Side-chain changes in a minibinder for a thioredoxin-like protein

The target is a thioredoxin-like fold domain-containing protein from Lautropia dentalis.

Target sequence: MDGHFEGTPPPVIQYVDKLAGFREGKGAPGDTVYIFFDPRCPYCRAAYNGTRTHVRQGATIKWIPVALLGRREPTPDGKYLDQKGMRLSATILQNGDPAFLERVLGRKEPIETAPAGATVNNLLDNEKMMTLLFQASPDSGDAGVPAALYLDHRTGIARLTTGLSEQVIREDILGKP

Starting binder sequence: MGKVKLTKKKIKRIASIFKKEIKEQKKNRKTPSVFGQPPKSYKKSYLEILKAIYSPKQFEILLKRIEEVYKKQ

Predicted complex (target, then binder):
């Protein structure tokens, strides 16, 4: 049974490309690796640090923050938003300066920014879309970070990785001919 | 390979996402967000993505199950 994971670019990639995030590089959506991440996750940090050479050489990565994976701390409104993850993500999303992606992800600087209402909505959108993508994807199990969505150019099929090591992103996805 | 199969397990998991969305929408109407943003319904966005992922025949199966969820909720 065929879905819309095939095509150039498949519709699922076009939807994910519209999610709020931080894009490095100038590639089209079909040449972009979309990485869902939590700014506090060590594996996500390793994925960032392990891809710097690729980005300098022209790889395109869009970093899509999901701030709700640490739902052990309920918010005052009872929505169980991870306020620290959300505030770190706001630093990345609200400043527009690539230096903040490096400082928060690469250097683990605890730079928190009060999230605007639009940023809160964007982070909720990101989590909800990631959750649905994992449930609907042929290659996925439970949602987890870091996760990568990309077009496998050898097959023309969009792939969503699960349970990622940063090594898979760095070596298998970005390093392929 | 990479083709999306619509199994009974996937249908159940997707339906549960809509059940959680209904519950969250009821909660959001009674408890305003601390950050002041208005409540947002994700039903339409979820359906658009499912339509983009699955074939028309598969989507019809999903839509029928999702409509049952909304009847019961």
């Amino acid at each position: 049974m065929d879905g819309h994971f095939e095509g150039t670019p498949p519709p699922v990639i076009q939807y994910v490309d519209k999610l709020a995030g931080f894009r490095e590089g100038k590639g089209a959506p079909g040449d972009t690796v979309y990485i869902f991440f939590d700014p506090r996750c060590p594996y996500c940090r390793a994925a960032y640090n392990g891809t710097r050479t690729h980005v300098r050489q022209g790889a395109t990565i869009k970093w899509i923050p999901v701030a709700l994976l640490g739902r052990r701390e309920p918010t005052p409104d009872g929505k169980y938003l991870d306020q620290k993850g959300m505030r770190l993500s706001a630093t990345i999303l609200q400043n527009g300066d690539p230096a903040f992606l490096e400082r928060v992800l690469g250097r683990k600087e605890p730079i928190e920014t009060a999230p605007a209402g639009a940023t809160v909505n964007n982070l909720l959108d990101n989590e909800k879309m990631m959750t649905l993508l994992f449930q609907a994807s042929p290659d996925s199990g439970d949602a987890g970070v870091p996760a990568a969505l990309y077009l496998d150019h050898r097959t023309g099929i969009a792939r969503l990785t699960t349970g990622l090591s940063e090594q898979v992103i760095r070596e298998d996805i970005l390093g392929k001919p | 390979m990479g083709k999306v199969k619509l199994t009974k397990k996937k249908i159940k998991r997707i339906a549960s996402i809509f059940k959680k969305e209904i519950k969250e929408q009821k909660k959001n109407r009674k408890t305003p967000s601390v950050f002041g943003q208005p409540p947002k319904s994700y039903k339409k966005s979820y359906l658009e993505i499912l339509k983009a992922i699955y074939s028309p025949k598969q989507f019809e199966i999903l839509l029928k199950r999702i409509e049952e969820v909304y009847k019961k909720q």

Every structure and binding outcome here comes from computation, and none has been measured.

According to the prediction, Val34→Pro, in the loop between the binder's two main helices, makes it far better at holding the target. Valine lies against target Pro76 and Asp77, with a backbone hydrogen bond to the latter, whereas proline makes no lasting contact. Nearby, however, binder Phe35 reaches target Gln83, and the binder's Pro38 backbone bonds to target Asn121. Proline restricts the backbone, so it may shape the loop to its neighbours' advantage. This mutant becomes the current lead.

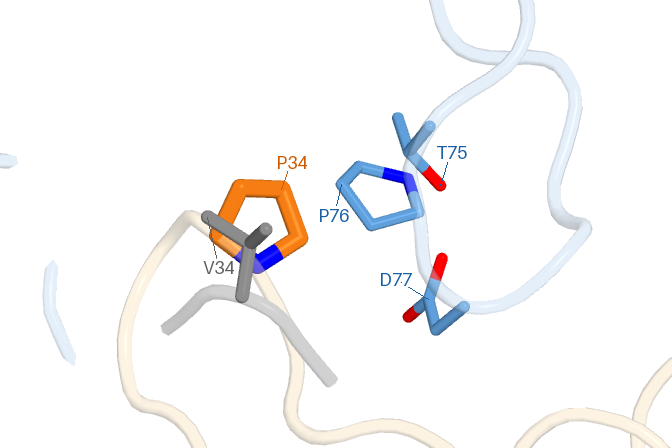
Val34→Pro beside target Thr75, Pro76 and Asp77, with the old side chain gray, the new one orange and target residues blue. These views use one predicted model apiece and draw its polar contacts as dashes; the text follows the consensus of the predictions, so the two can differ.

The Leu50→Gly mutant is predicted to associate far less readily than the current lead. Leucine, in the binder's second helix, rests on target Leu132, and with glycine no reliable bound arrangement emerges. Glycine removes the nonpolar side chain and tends to weaken helices, and either effect could be responsible.

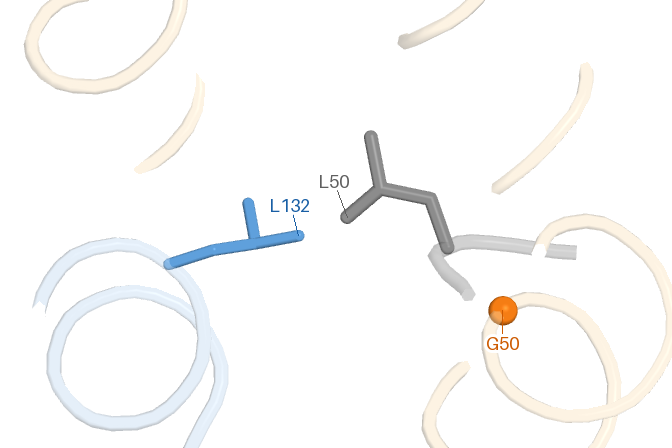
Leu50→Gly, overlaid on the earlier complex, beside target Leu132.

As a result of Phe35→Ala in the binder's central loop, much predicted affinity is lost. The phenyl ring nestles among target Gln83, Met86, Arg87 and Val120, while the alanine mutant cannot be placed with confidence. A methyl group probably fills too little of this site to anchor the loop.

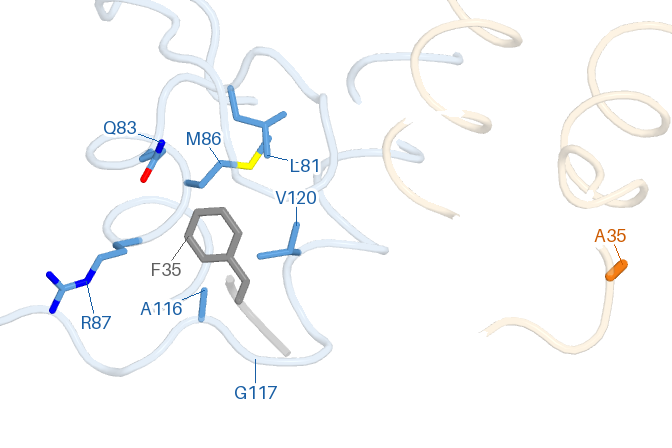
Phe35→Ala, overlaid on the earlier complex, near target Gln83, Met86, Arg87 and Val120.

In the model, Lys27→Arg in the binder's first helix weakens its hold. Lysine has no persistent partner on the target, and arginine only grazes target Lys79. Approaching a like charge offers little benefit, but so faint a contact does not really explain the decline.

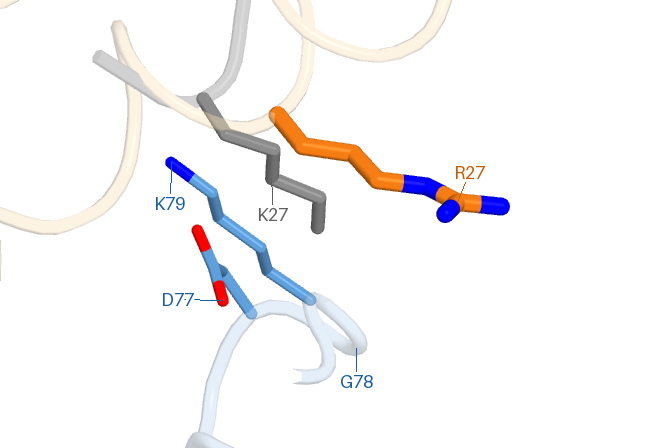
Lys27→Arg near target Asp77, Gly78 and Lys79.

With Tyr46→Lys in its second helix, the binder is expected to associate far less readily than the current lead. Tyrosine lies across target Lys128 and Leu132, whereas the lysine mutant has no dependable placement. A positive charge is plausibly unwelcome between another lysine and a nonpolar leucine.

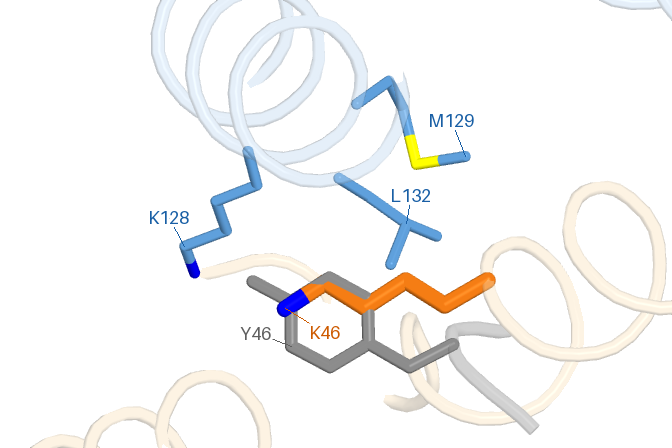
Tyr46→Lys near target Lys128, Met129 and Leu132.

Tyr46→Leu brings a loss of predicted affinity. Leucine still touches target Lys128 and Leu132, but the interface shifts: binder Ile53 gains contact with target Leu133, while the hydrogen bonds from binder Tyr42 to target Asp125 and from binder Pro38 to target Asn121 disappear. Nonpolar character seems to preserve part of tyrosine's role, with the broad ring fitting best of the three residues.

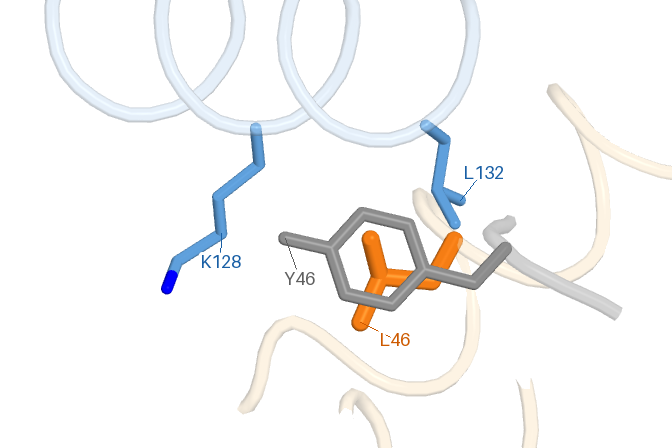
Tyr46→Leu beside target Lys128 and Leu132.

The prediction has Tyr54→Met, just past the binder's second helix, making it far worse at holding the target. Tyrosine sits against target Ala136, and with methionine the complex is too uncertain to interpret. A flexible chain may be a poor substitute for a rigid ring here, though that small contact hardly accounts for so large an effect.

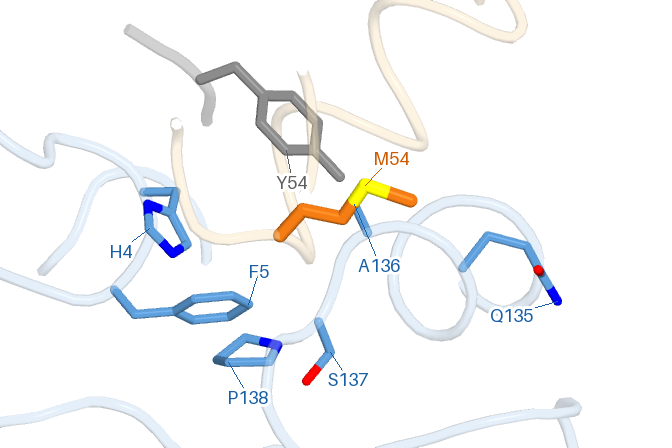
Tyr54→Met, overlaid on the earlier complex, near target Phe5, Ala136 and Pro138.

The Lys40→Phe mutant is modelled as associating far less readily than the current lead. Lysine, in the binder's central loop, forms a salt bridge with target Asp125. Phenylalanine touches target Asn121 and Lys128 instead, and binder Tyr42 loses both its hydrogen bond to Asp125 and its contact with target Leu124. The ring apparently cannot repay the loss of the polar interactions around the aspartate.

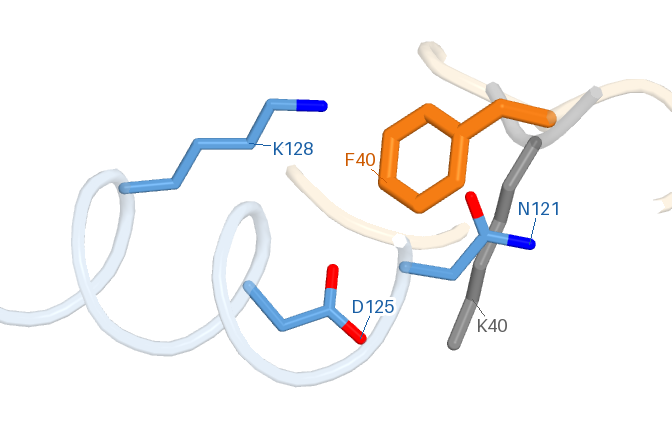
Lys40→Phe near target Asn121, Asp125 and Lys128.

Following Gln37→Leu in the same loop, computed affinity falls. Glutamine lies along target Gly117, Val120 and Asn121. Leucine keeps Gly117 and Asn121 but lets go of Val120, and the binder's Pro38 backbone no longer bonds to Asn121. The unbranched stem and polar tip of glutamine may suit this helical surface better.

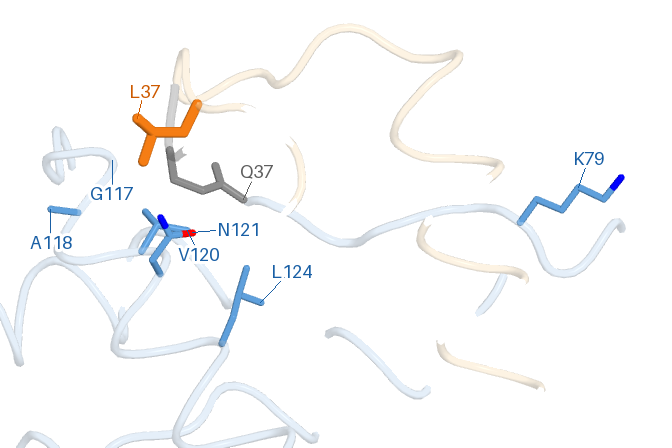
Gln37→Leu near target Gly117, Val120 and Asn121.

By the prediction, Phe35→Val leaves the binder far worse at holding the target. Of the ring's partners, valine reaches only target Arg87. The neighbouring loop loosens too, as binder Gln37 leaves target Val120 and Asn121 and the Pro38 hydrogen bond is lost. Together with the alanine mutant, this suggests that the site needs size as well as nonpolar character.

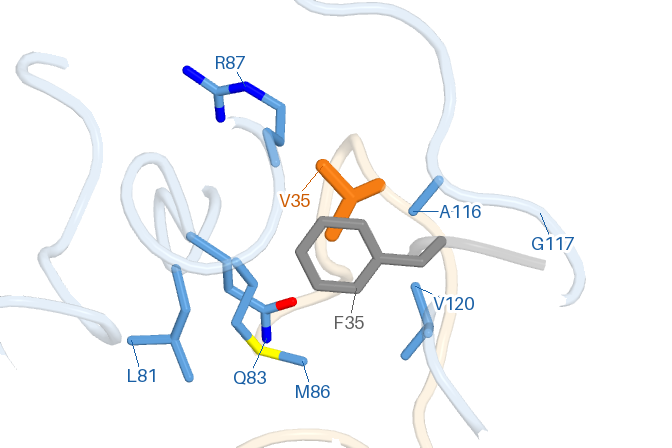
Phe35→Val near target Gln83, Met86, Arg87 and Val120.

With Thr31→Arg in the central loop, the binder is predicted to associate less readily than the current lead. Threonine makes no sustained contact, whereas arginine bonds to the backbone of target Pro76 and lies against Asp77. Despite this and some gains elsewhere, binder Phe35 loses target Met86, and the Pro38 hydrogen bond breaks. The new attachment may draw the loop away from more valuable ones.

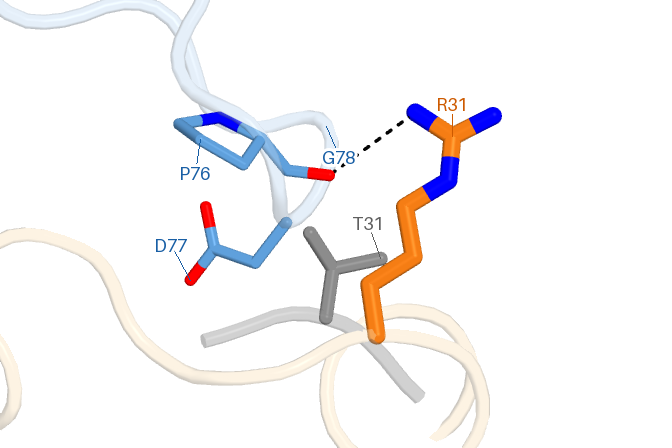
Thr31→Arg beside target Pro76, Asp77 and Gly78.

As a consequence of Gln37→Phe, some predicted affinity is lost. The ring retains only target Gly117, giving up Val120 and Asn121. The binder's second helix gains contacts with target Met129 and Pro11, but the Pro38 hydrogen bond again disappears. Both nonpolar replacements thus seem to seat the loop less well than glutamine.

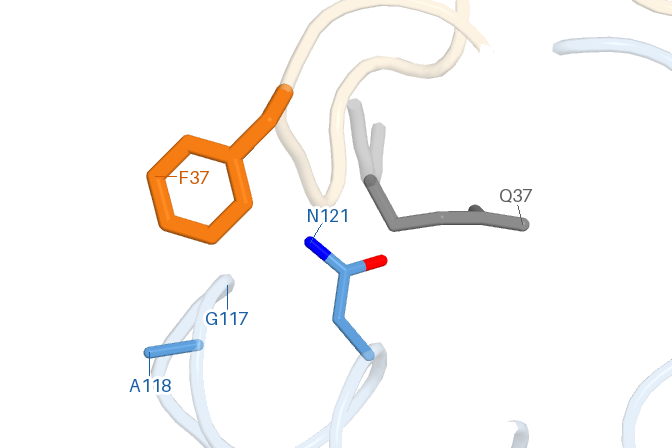
Gln37→Phe, with the earlier binder overlaid on the new complex, near target Gly117, Ala118 and Asn121.

According to the model, Val4→Ile, near the binder's amino terminus, makes it far worse at holding the target. Valine fits against target Phe5 and Pro138, while isoleucine loses both and merely brushes Ala136. The distant Pro38 hydrogen bond also goes. The site may be too snug for even one extra carbon.

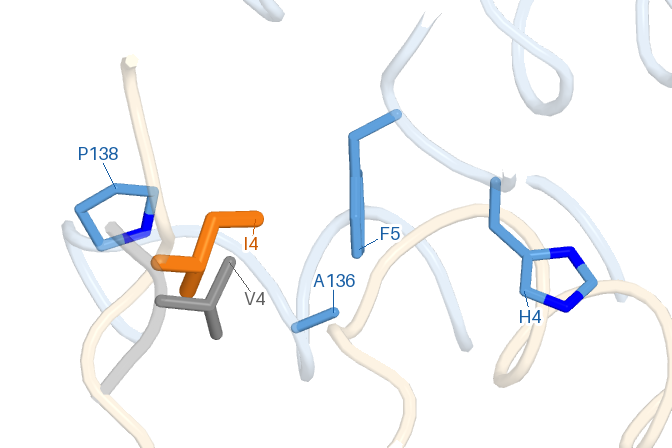
Val4→Ile near target Phe5, Ala136 and Pro138.

The Leu50→Phe mutant is expected to associate far less readily than the current lead. Leucine's contact with target Leu132 gives way to a complex with no trustworthy arrangement. Since both glycine and phenylalanine fare badly, the position appears to need a nonpolar side chain of about leucine's size and shape.

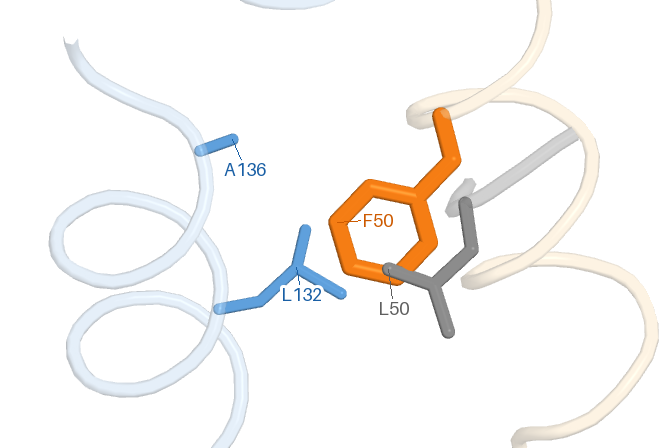
Leu50→Phe near target Leu132 and Ala136.

As a result of Ile49→Leu in the binder's second helix, a great deal of predicted affinity is gained. Leucine keeps isoleucine's contacts with target Tyr15, Met129 and Leu132 and adds Leu133. Binder Ile14 now meets Leu132, and binder Ser45 touches Met129 and makes a backbone hydrogen bond with Tyr15, although binder Glu21 loses its salt bridge to target Lys128. Moving the branch one carbon outward probably fits this nonpolar patch better, and leucine also favors helices. This mutant, which retains Pro34, becomes the current lead.

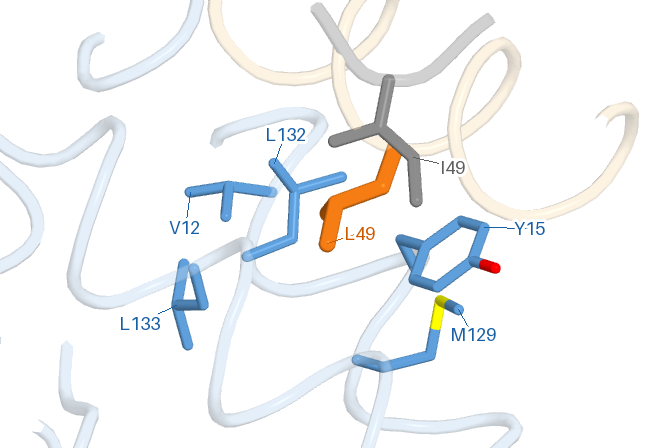
Ile49→Leu among target Tyr15, Met129, Leu132 and Leu133.

The prediction shows Lys10→Leu, in the binder's first helix, weakening its hold. Lysine donates a hydrogen bond to the backbone of target Ser137, which leucine cannot do, and leucine rests on Ala136 and Pro138 instead. Binder Ile14 moves from target Leu132 to Ala136, which binder Ile53 no longer touches. The backbone at the end of this target helix seems better served by a polar partner.

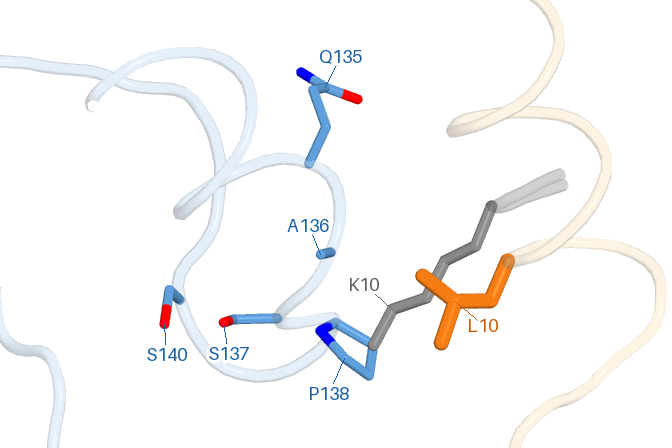
Lys10→Leu near target Ala136, Ser137 and Pro138.

With Ile53→Trp at the end of its second helix, the binder is computed to associate far less readily than the current lead. Isoleucine touches target Phe5, Val12, Leu133 and Ala136, and its backbone bonds to that of His4. Tryptophan reaches further, to Ser137, Pro138 and Leu149, and bonds to the Ala136 backbone, but it loses His4 and Phe5. Its bulk may displace the target's amino-terminal segment, at a cost that the added contacts do not cover.

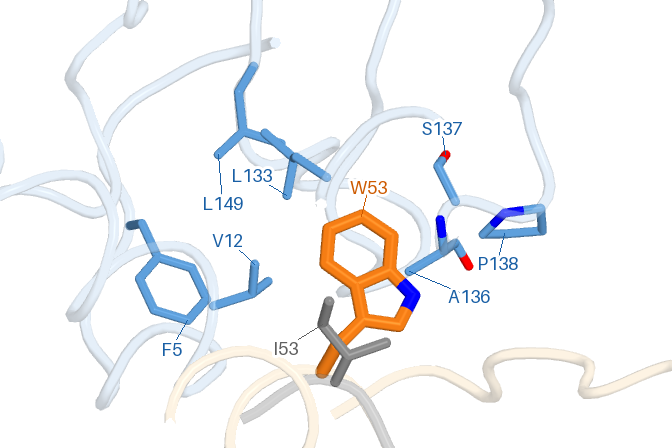
Ile53→Trp among target Phe5, Val12, Leu133, Ala136 and Pro138.

The best design overall carries Val34→Pro and Ile49→Leu. It has a confidently modelled interface and is predicted to bind far better than the starting design.

Final binder sequence: MGKVKLTKKKIKRIASIFKKEIKEQKKNRKTPSPFGQPPKSYKKSYLELLKAIYSPKQFEILLKRIEEVYKKQ

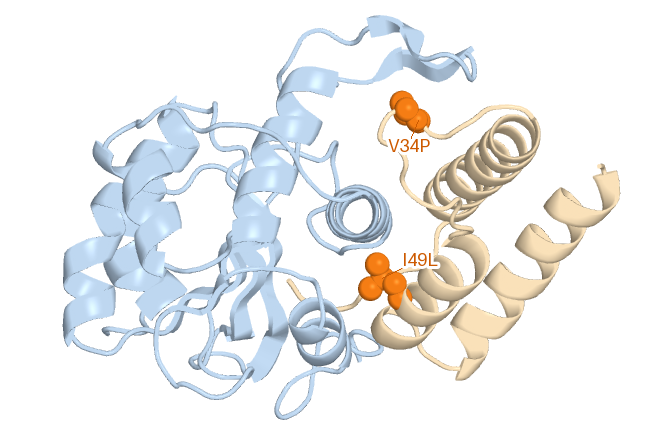
The whole final complex, with the target pale blue, the binder pale orange and the side chains that differ from the start as orange spheres.

The predictions favor a binder that covers the target's nonpolar patch around Met129, Leu132, Leu133 and Ala136 with closely fitted side chains. On the binder, that means leucine at 49 and 50, isoleucine at 53 and tyrosine at 46 and 54, with a small valine at 4 against target Phe5 and Pro138. In the central loop they favor proline at 34 and a large ring at 35, facing target Met86 and Val120.

Around these anchors, the predictions prefer polar binder residues: Lys40 for target Asp125, Lys10 for the target's Ser137 backbone, and Gln37 beside target Asn121, where the binder's Pro38 backbone also bonds. They disfavor nonpolar replacements at those three positions, extra bulk at 4, 50 or 53, smaller side chains at 35 or 50, loss of the ring at 46 or 54, and arginine at 27 or 31. A new contact appears worthwhile only when the main anchors stay seated.